User: The target is an HTH hxlR-type domain-containing protein.

Target sequence: MQEPCLPTGVDVKDTPFGYTLSLIGGKYKMIIMYWLSEHKVMRHNELKRSIGTISFKSLSVMLKEMEADGLIQRKEYPQVPPKVEYSLTERGLSLLPIVDMMCDWGEKNRLSTLETVEHS

Starting minibinder: SEEEEIRRRERFKRRMIRRLRRLRRRFPEHSEILRRAIEMLENYPVDEDDWEDYVFWLFMKAMDETGLDEELLEVL

Co-folded model of the target and the binder:
């Protein structure tokens, strides 16, 4: 028997929905996951350019948090200057179906919204 | 333009150095690590194509060595 995702009387952070949201919620984390899924391995500057609207500081914070949460892995090459690359971990890859569903729903529904505005 | 980007990087660099010097005074137990970070930031030319990647690496390294993650992110 399946328990509700947001049971009554439970703090949201202690729920399955709240747990997943804590990992990938916010403005940029799912976007970072998208780009890493598309390019497999990326450096900080490459991610910044691909996202376009993120500041250096915000990207640095997001990457630190995502690494701490085990969603991405960092590989440092011992050269001068060092090259640092990011990729999705197995755990990060397991979350991609959620990102895909967001894209699918948005693709289907954003055109419907545009048609409604045009007819009004 | 490239010239506007270089000027923006110079302003960012000066701000980071000022904040790192304050952080160094707050945490004398990390004074040598932070001094080296300042020196490395001063010496890497802002017009290098990989300057932003270098700055990121430098701060990650400082965080790993000091444990001052939040404080160093606030410098940025």
């Amino acid at each position: 028997m399946q328990e509700p995702c947001l049971p009554t009387g439970v703090d949201v952070k202690d729920t399955p929905f709240g747990y997943t949201l804590s990992l990938i919620g916010g403005k940029y984390k799912m976007i970072i996951m998208y780009w890493l899924s598309e390019h497999k391995v990326m450096r900080h500057n490459e991610l910044k350019r691909s996202i376009g609207t993120i500041s250096f500081k915000s990207l640095s914070v997001m990457l630190k948090e995502m690494e701490a949460d085990g969603l991405i892995q960092r590989k440092e090459y011992p050269q001068v200057p060092p090259k640092v690359e990011y990729s999705l971990t197995e755990r990060g890859l397991s979350l991609l179906p959620i990102v895909d569903m967001m894209c699918d729903w948005g693709e289907k529904n954003r055109l419907s919204t545009l048609e409604t505005v045009e007819h009004s | 333009s490239e010239e506007e980007e270089i000027r923006r990087r110079e302003r960012f660099k000066r701000r980071m150095i000022r904040r790192l010097r304050r952080l160094r005074r707050r945490f004398p137990e990390h004074s040598e690590i932070l001094r080296r970070a300042i020196e490395m930031l001063e010496n890497y030319p802002v017009d290098e194509d990989d300057w932003e990647d270098y700055v990121f690496w430098l701060f990650m390294k400082a965080m790993d060595e000091t444990g001052l993650d939040e404080e160093l992110l606030e410098v940025l």

Expert: All structures and binding changes described here are predicted, not measured.

User: Binder Asp53 forms a salt bridge with target Arg43 and a hydrogen bond to the Asn45 backbone, while binder Asp69 pairs with target Lys64. After Asp53 to Glu and Asp69 to Asn, is binding more or less avid?

Expert: Less avid, the prediction suggests. The mutant has no reliable placement. Glutamate's extra length or asparagine's missing charge may disturb those pairings.

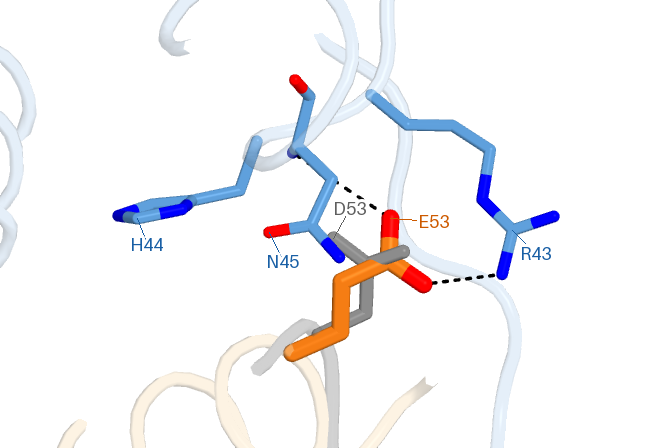
Asp53 to Glu, with the old side chain gray, the new one orange, and target Arg43, His44 and Asn45 blue. Only one of the repeated predictions is pictured each time, with dashes for its possible hydrogen bonds; some don't hold up in repeat predictions, and the text doesn't count them.

User: Binder Glu5 and Met16, in helix 1, make no steady target contact. Would Glu5 to Arg with Met16 to Leu be affinity-maturing?

Expert: No, predicted affinity stays about flat, so the start remains the reference. Neither new residue engages the target, which probably explains it, although binder Glu52 loses its salt bridge to target Lys48.

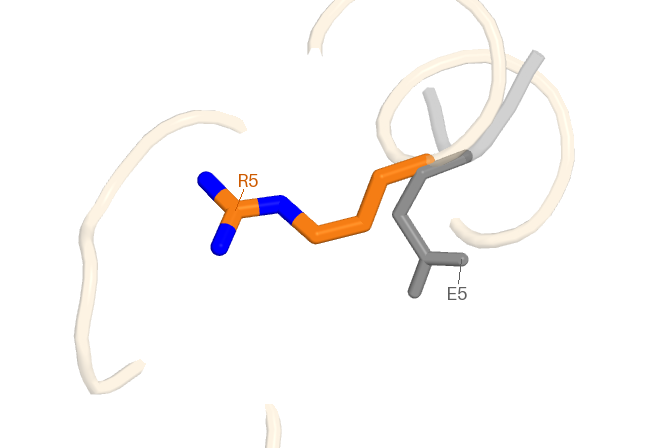
Glu5 to Arg, with no target residue near enough to draw.

User: In helix 3, Glu52 pairs with target Lys48 and rests on target Phe56, and Asp64 pairs with target Arg74. Might Glu52 to Lys with Asp64 to Leu bind more poorly?

Expert: Yes, far poorer binding is expected. No convincing complex emerges, plausibly because two acids facing positive target residues disappear, one replaced by a repelling charge.

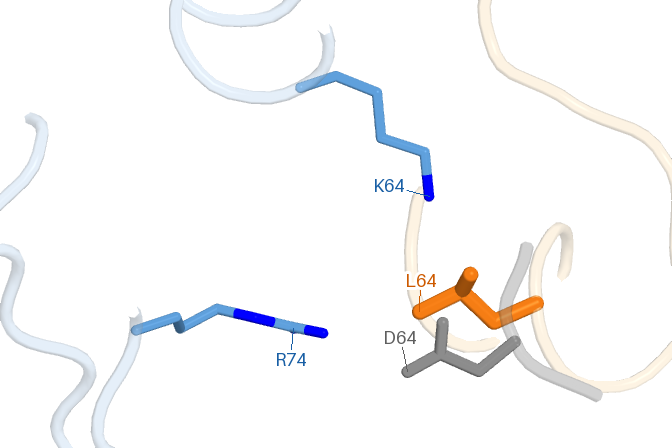
Asp64 to Leu, overlaid on the reference pose near target Lys64 and Arg74.

User: Binder loop residue Asp50 grazes target Pro81, and Leu73, in helix 4, brushes target Lys57 and Val61. Would Asp50 to Asn with Leu73 to Gln raise or lower binding?

Expert: Lower it, by prediction. Asn50 still grazes Pro81, and Gln73 settles against Val61. Binder Asp64 gains a salt bridge to target Lys64, while Glu52 loses its own to target Lys48. A polar amide may suit the greasy valine poorly.

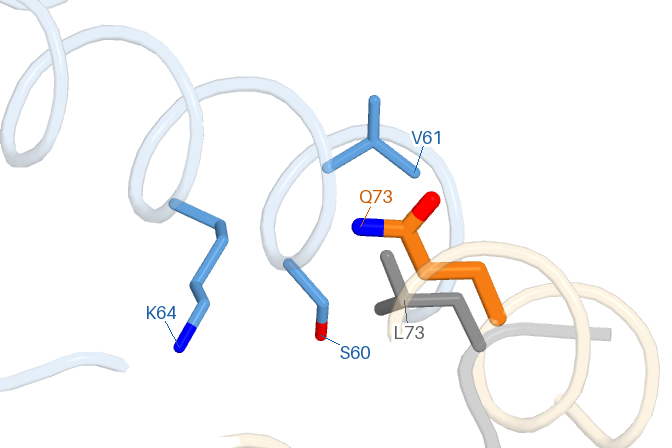
Leu73 to Gln beside target Ser60, Val61 and Lys64.

User: Binder Phe56 nestles against target His44, Phe56, Ser60 and Tyr86, and Asp53 holds target Arg43 and Asn45. Does Asp53 to Tyr with Phe56 to His strengthen binding?

Expert: No, computed binding weakens greatly, and the pose is uncertain. Losing the aspartate's salt bridge and hydrogen bond is a possible cause, though this mutant cannot separate the substitutions.

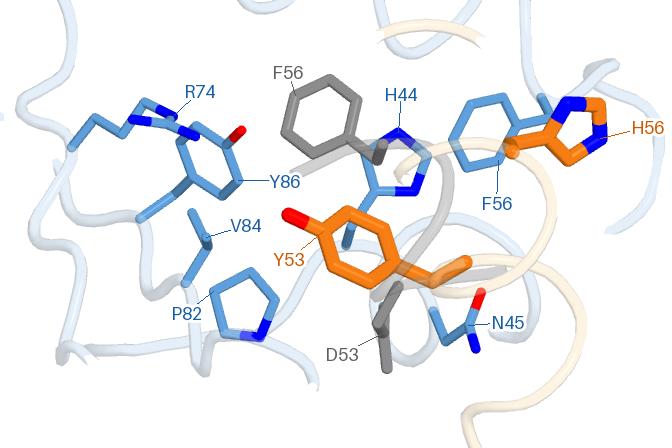
Asp53 to Tyr and Phe56 to His near target His44, Asn45, Phe56 and Tyr86.

User: Binder Glu52 and Phe56 both touch the target's Phe56. After Glu52 to Ala and Phe56 to Leu, is binding more or less avid?

Expert: Much less avid, as modelled. No dependable arrangement appears. Removing the charge facing target Lys48 and the flat ring beside target Tyr86 could each contribute.

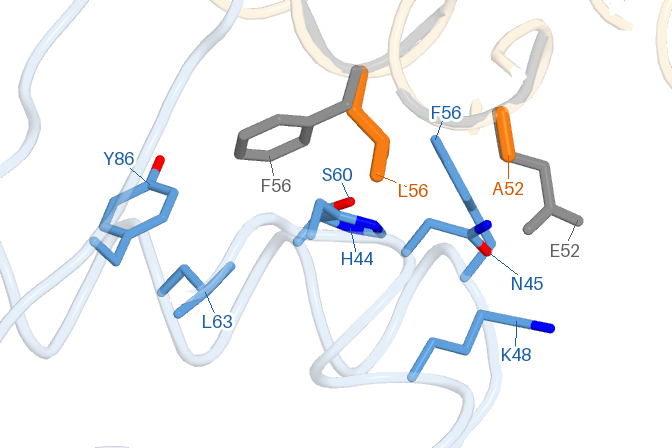
Phe56 to Leu and Glu52 to Ala, overlaid on the reference pose near target Lys48, Phe56 and Tyr86.

User: Binder Asp64 pairs with target Arg74, and the terminal Leu76 lies against target Phe56 and Lys57. Would Asp64 to Arg with Leu76 to Met mature affinity?

Expert: No, it erodes predicted affinity. The new contacts are unclear, but an arginine facing Arg74 would presumably turn attraction into repulsion.

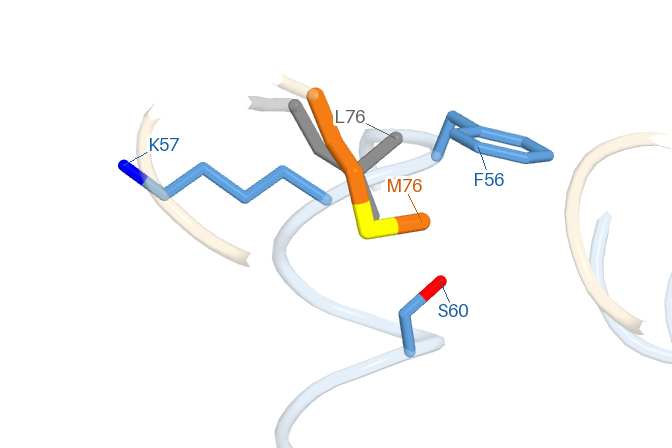
Leu76 to Met beside target Phe56, Lys57 and Ser60.

User: Binder Asp53 engages target Arg43 and Asn45, and Val55 leans on target Phe56. Might Asp53 to Leu with Val55 to Phe bind more poorly?

Expert: Yes, it should bind far more poorly, and it cannot be placed with confidence. Leucine cannot reproduce aspartate's polar bonds, and phenylalanine may crowd the target's ring.

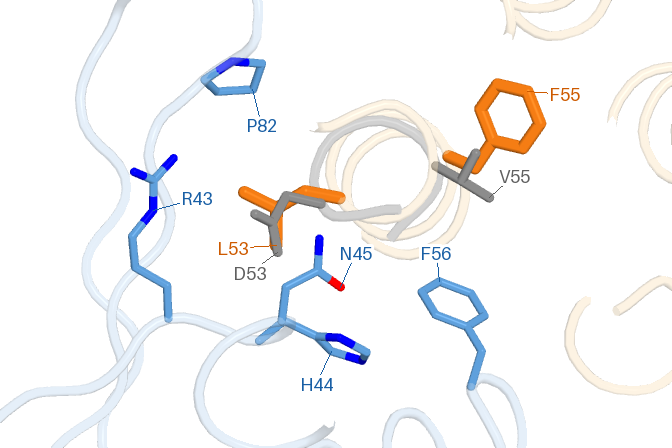
Asp53 to Leu and Val55 to Phe near target Arg43, Asn45 and Phe56.

User: Binder Glu52 pairs with target Lys48, while Leu73 only skims target Lys57 and Val61. Would Glu52 to Asn with Leu73 to Trp raise or lower binding?

Expert: Lower binding is predicted, with no clear docking geometry. The lost charge may matter, or tryptophan may be too bulky here.

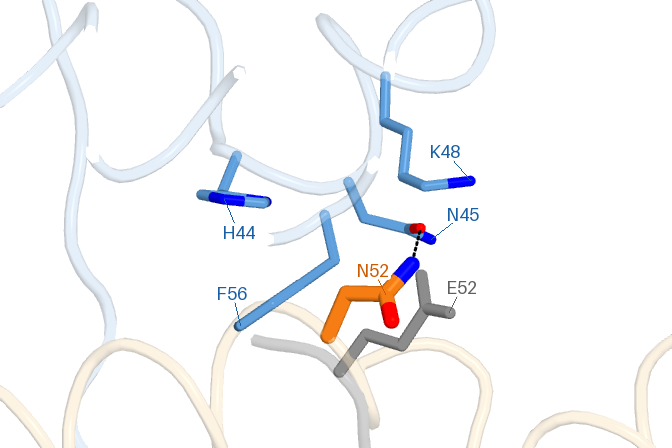
Glu52 to Asn beside target Asn45, Lys48 and Phe56.

User: Binder loop residue Tyr44 rests on target Pro81, and binder Phe56 contacts target His44, Phe56, Ser60 and Tyr86. Does Tyr44 to Val with Phe56 to His bring stronger binding?

Expert: Yes, far stronger binding is predicted, and this mutant becomes the reference. His56 sits against target His44, Val84 and Tyr86 and hydrogen-bonds to Tyr86, while Val44 makes no lasting contact. Binder Tyr54 reaches target Pro82 and Leu73 reaches target Ser60, although Trp57 loses its hydrogen bond to target Glu76 and Asp64 approaches that like charge. Histidine plausibly helps by keeping a ring while adding a polar partner, but neither substitution is isolated.

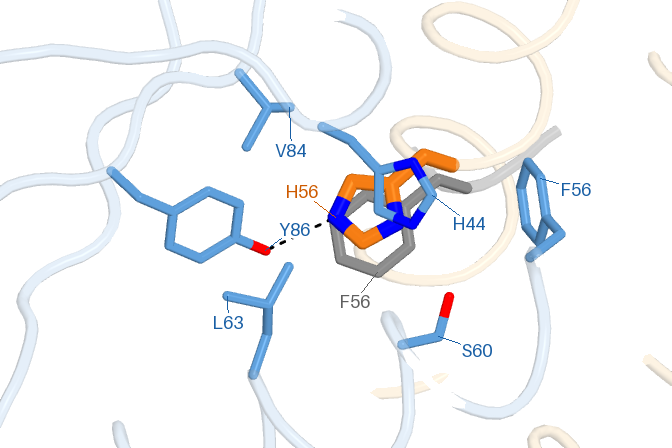
Phe56 to His among target His44, Ser60, Val84 and Tyr86.

User: Binder Asp53 still holds target Arg43 and Asn45, and Asp69 pairs with target Lys64. After Asp53 to Tyr and Asp69 to Tyr, is binding more or less avid?

Expert: Far less avid, it seems from the prediction. No trustworthy pose remains, perhaps because bulky neutral rings replace both salt-bridging acids.

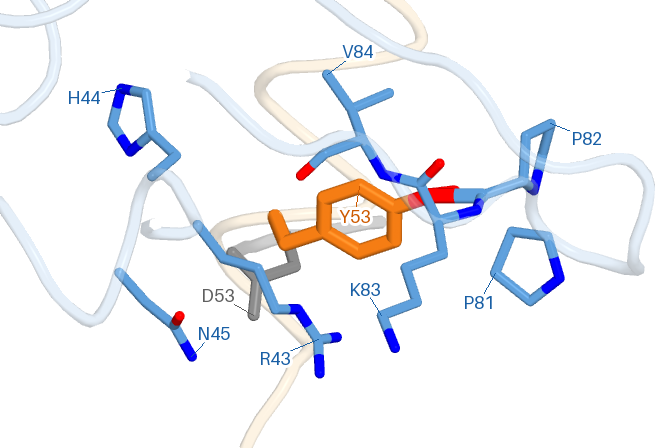
Asp53 to Tyr near target Arg43, Asn45 and Pro82.

User: Along helix 3, Asp53 pairs with target Arg43, and Met60 lies against target Lys64 and Arg74. Would Asp53 to Asn with Met60 to Asp count as affinity-maturing?

Expert: No, computed affinity erodes sharply, leaving the placement unresolved. Asparagine keeps aspartate's shape without its charge, and Asp60, despite positive neighbours, may be too short to replace methionine's packing.

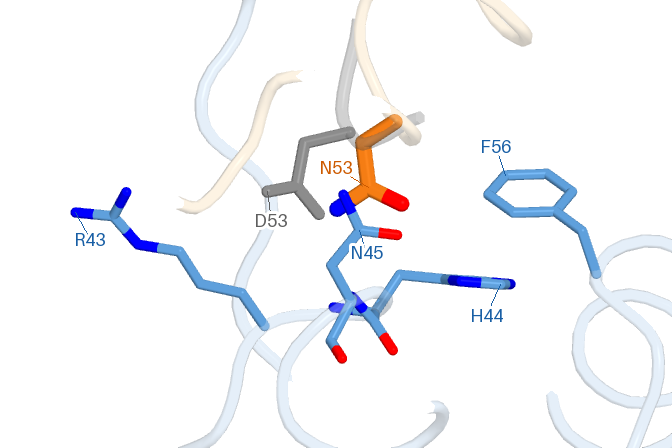
Asp53 to Asn beside target Arg43, His44 and Asn45.

User: Binder Asp50 lightly touches target Pro81, and Asp64 pairs with target Arg74 near target Glu76. Might Asp50 to Tyr with Asp64 to Ala bind more poorly?

Expert: Yes, much poorer binding is expected, without a well-defined complex. Losing the salt bridge may outweigh any relief from Glu76's repulsion, though the tyrosine could also hurt.

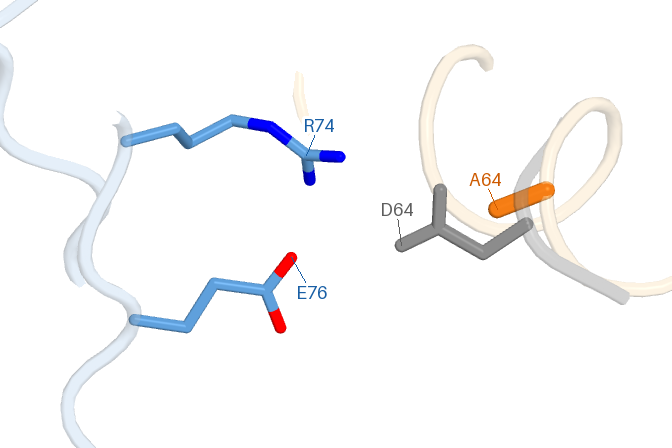
Asp64 to Ala, overlaid on the reference pose near target Arg74 and Glu76.

User: Binder His56 hydrogen-bonds to target Tyr86, and Asp64 bridges to target Arg74. Would His56 to Asn with Asp64 to Ser raise or lower binding?

Expert: Lower it greatly, as modelled. Contacts cannot be assigned, but small polar groups probably supply neither the ring's packing nor the acid's attraction.

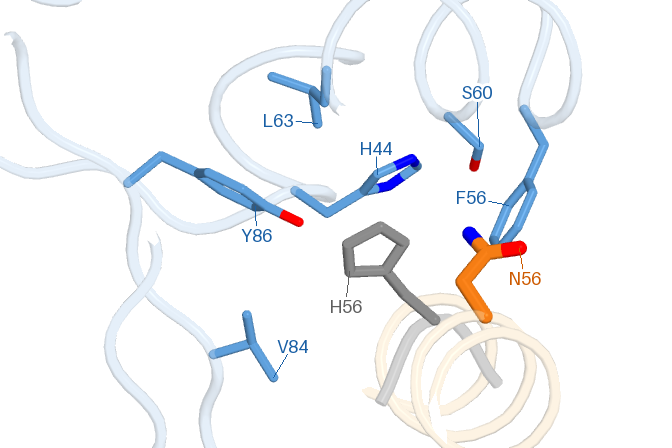
His56 to Asn, overlaid on the reference pose near target His44, Val84 and Tyr86.

User: Binder His56 contacts target His44, Val84 and Tyr86, while Trp57 covers target Glu76, Pro82 and Val84. Does His56 to Glu with Trp57 to Glu strengthen binding?

Expert: No, predicted binding weakens drastically, and no credible pose emerges. Both rings go, and the new acids may be partly buried or repelled by Glu76.

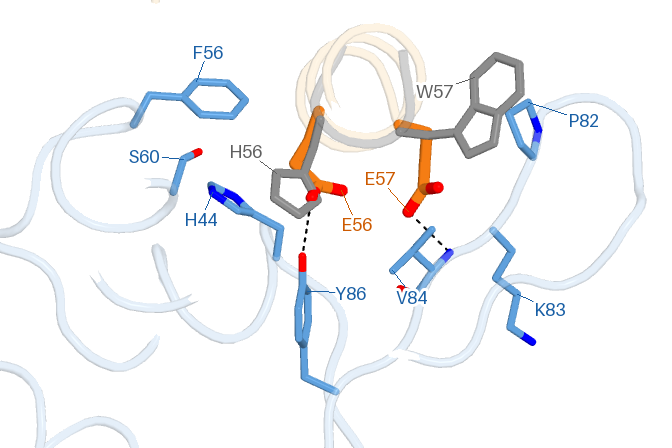
His56 to Glu and Trp57 to Glu near target His44, Pro82, Val84 and Tyr86.

User: Binder Val44 has no steady contact, and Leu73 now rests on target Ser60, Val61 and Lys64. After Val44 to Tyr and Leu73 to Phe, is binding more or less avid?

Expert: More avid, by prediction, making this the reference. Tyr44 regains target Pro81, and Phe73 keeps leucine's partners. Binder His56 gains packing and a hydrogen bond with target Ser60, and Asp64 adds a salt bridge to target Lys64. Binder Asp49, Glu52 and His56 lose contacts with target Asn45, Lys48 and Val84, respectively. Broader aromatic packing may explain the gain, with either substitution potentially responsible.

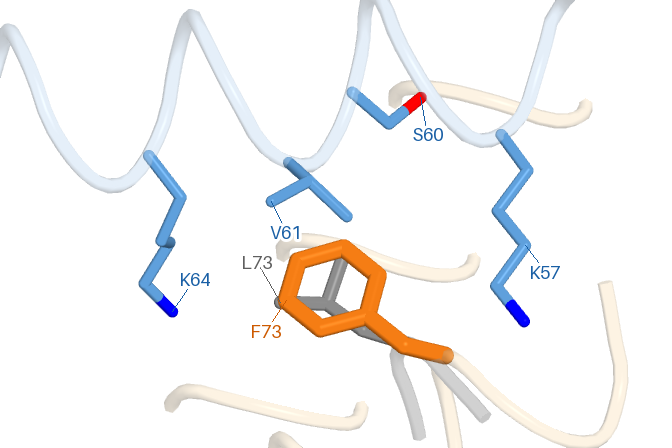
Leu73 to Phe beside target Lys57, Ser60, Val61 and Lys64.

User: Binder Trp57 again hydrogen-bonds to target Glu76, and Met60 lies along target Arg74. Would Trp57 to Tyr with Met60 to Gln be affinity-maturing?

Expert: No, modelled affinity falls steeply. Tyr57 retains packing with target Glu76, Pro82 and Val84 but lacks the hydrogen bond, Gln60 scarcely reaches target Lys64 and Arg74, and His56 loses contact with target Phe56. The indole's donor and methionine's nonpolar surface may both matter.

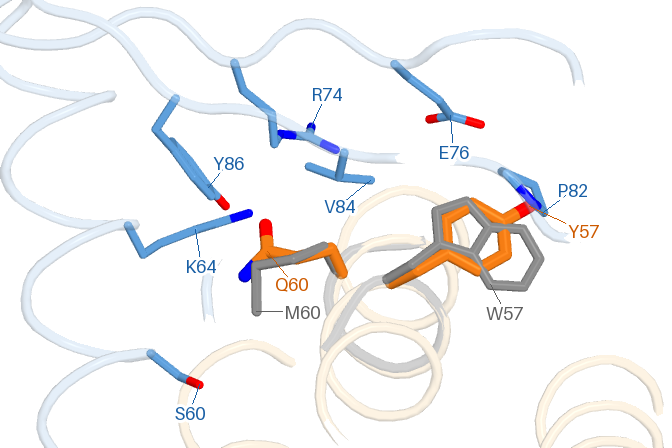
Trp57 to Tyr and Met60 to Gln near target Lys64, Arg74, Glu76 and Val84.

User: Binder Met60 touches target Arg74, while Glu70, in helix 4, has no consistent target partner. Might Met60 to Gln with Glu70 to Pro bind more poorly?

Expert: Yes, far poorer binding is expected, and the binder's position is uncertain. Proline may disrupt the helix, while glutamine may weaken packing.

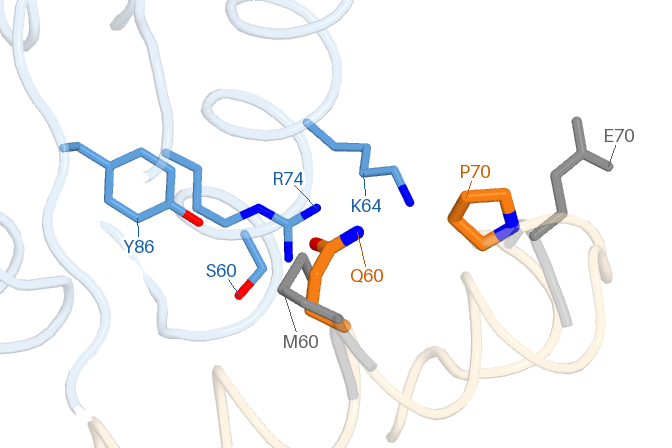
Met60 to Gln and Glu70 to Pro, overlaid on the reference pose near target Lys64 and Arg74.

User: Which design is best overall?

Expert: The one carrying Phe56 to His and Leu73 to Phe, with Tyr44 restored. It is predicted to bind far better than the start, with a confidently modelled interface.

Final sequence: SEEEEIRRRERFKRRMIRRLRRLRRRFPEHSEILRRAIEMLENYPVDEDDWEDYVHWLFMKAMDETGLDEELFEVL

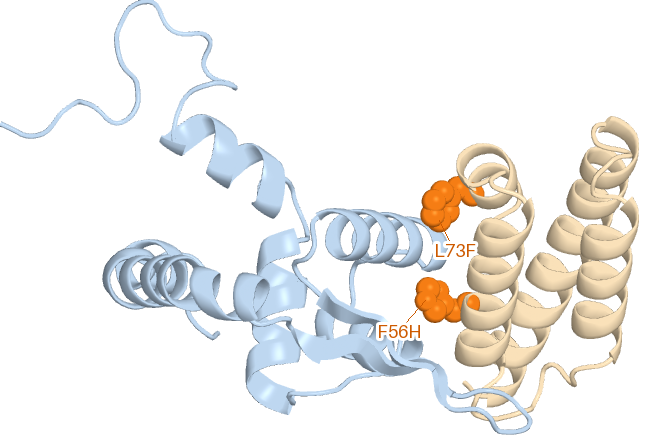
The final complex, target pale blue and binder pale orange, with side chains differing from the start as orange spheres.

User: What does this target want from a binder?

Expert: The predictions favor an interface centred on helix 3, although paired substitutions leave individual preferences inferred. Binder position 56 suits a hydrogen-bonding ring, histidine, facing target Ser60 and Tyr86. Trp57 supplies a broad ring and a donor for target Glu76, and Met60 a flexible nonpolar chain along target Arg74. Short acids suit position 53, facing target Arg43 and nearby backbone, and position 64, facing target Lys64 and Arg74.

Around this core, binder Phe12, Glu52, Val55 and Leu76 surround target Phe56, Tyr44 and Tyr54 cover target Pro81, and Phe73 lies over target Val61. The predictions disfavor mutants that remove or reverse the charges at binder positions 52, 53 and 64, lengthen Asp53, drop the rings at 56 or 57, make position 60 polar, or put proline into helix 4.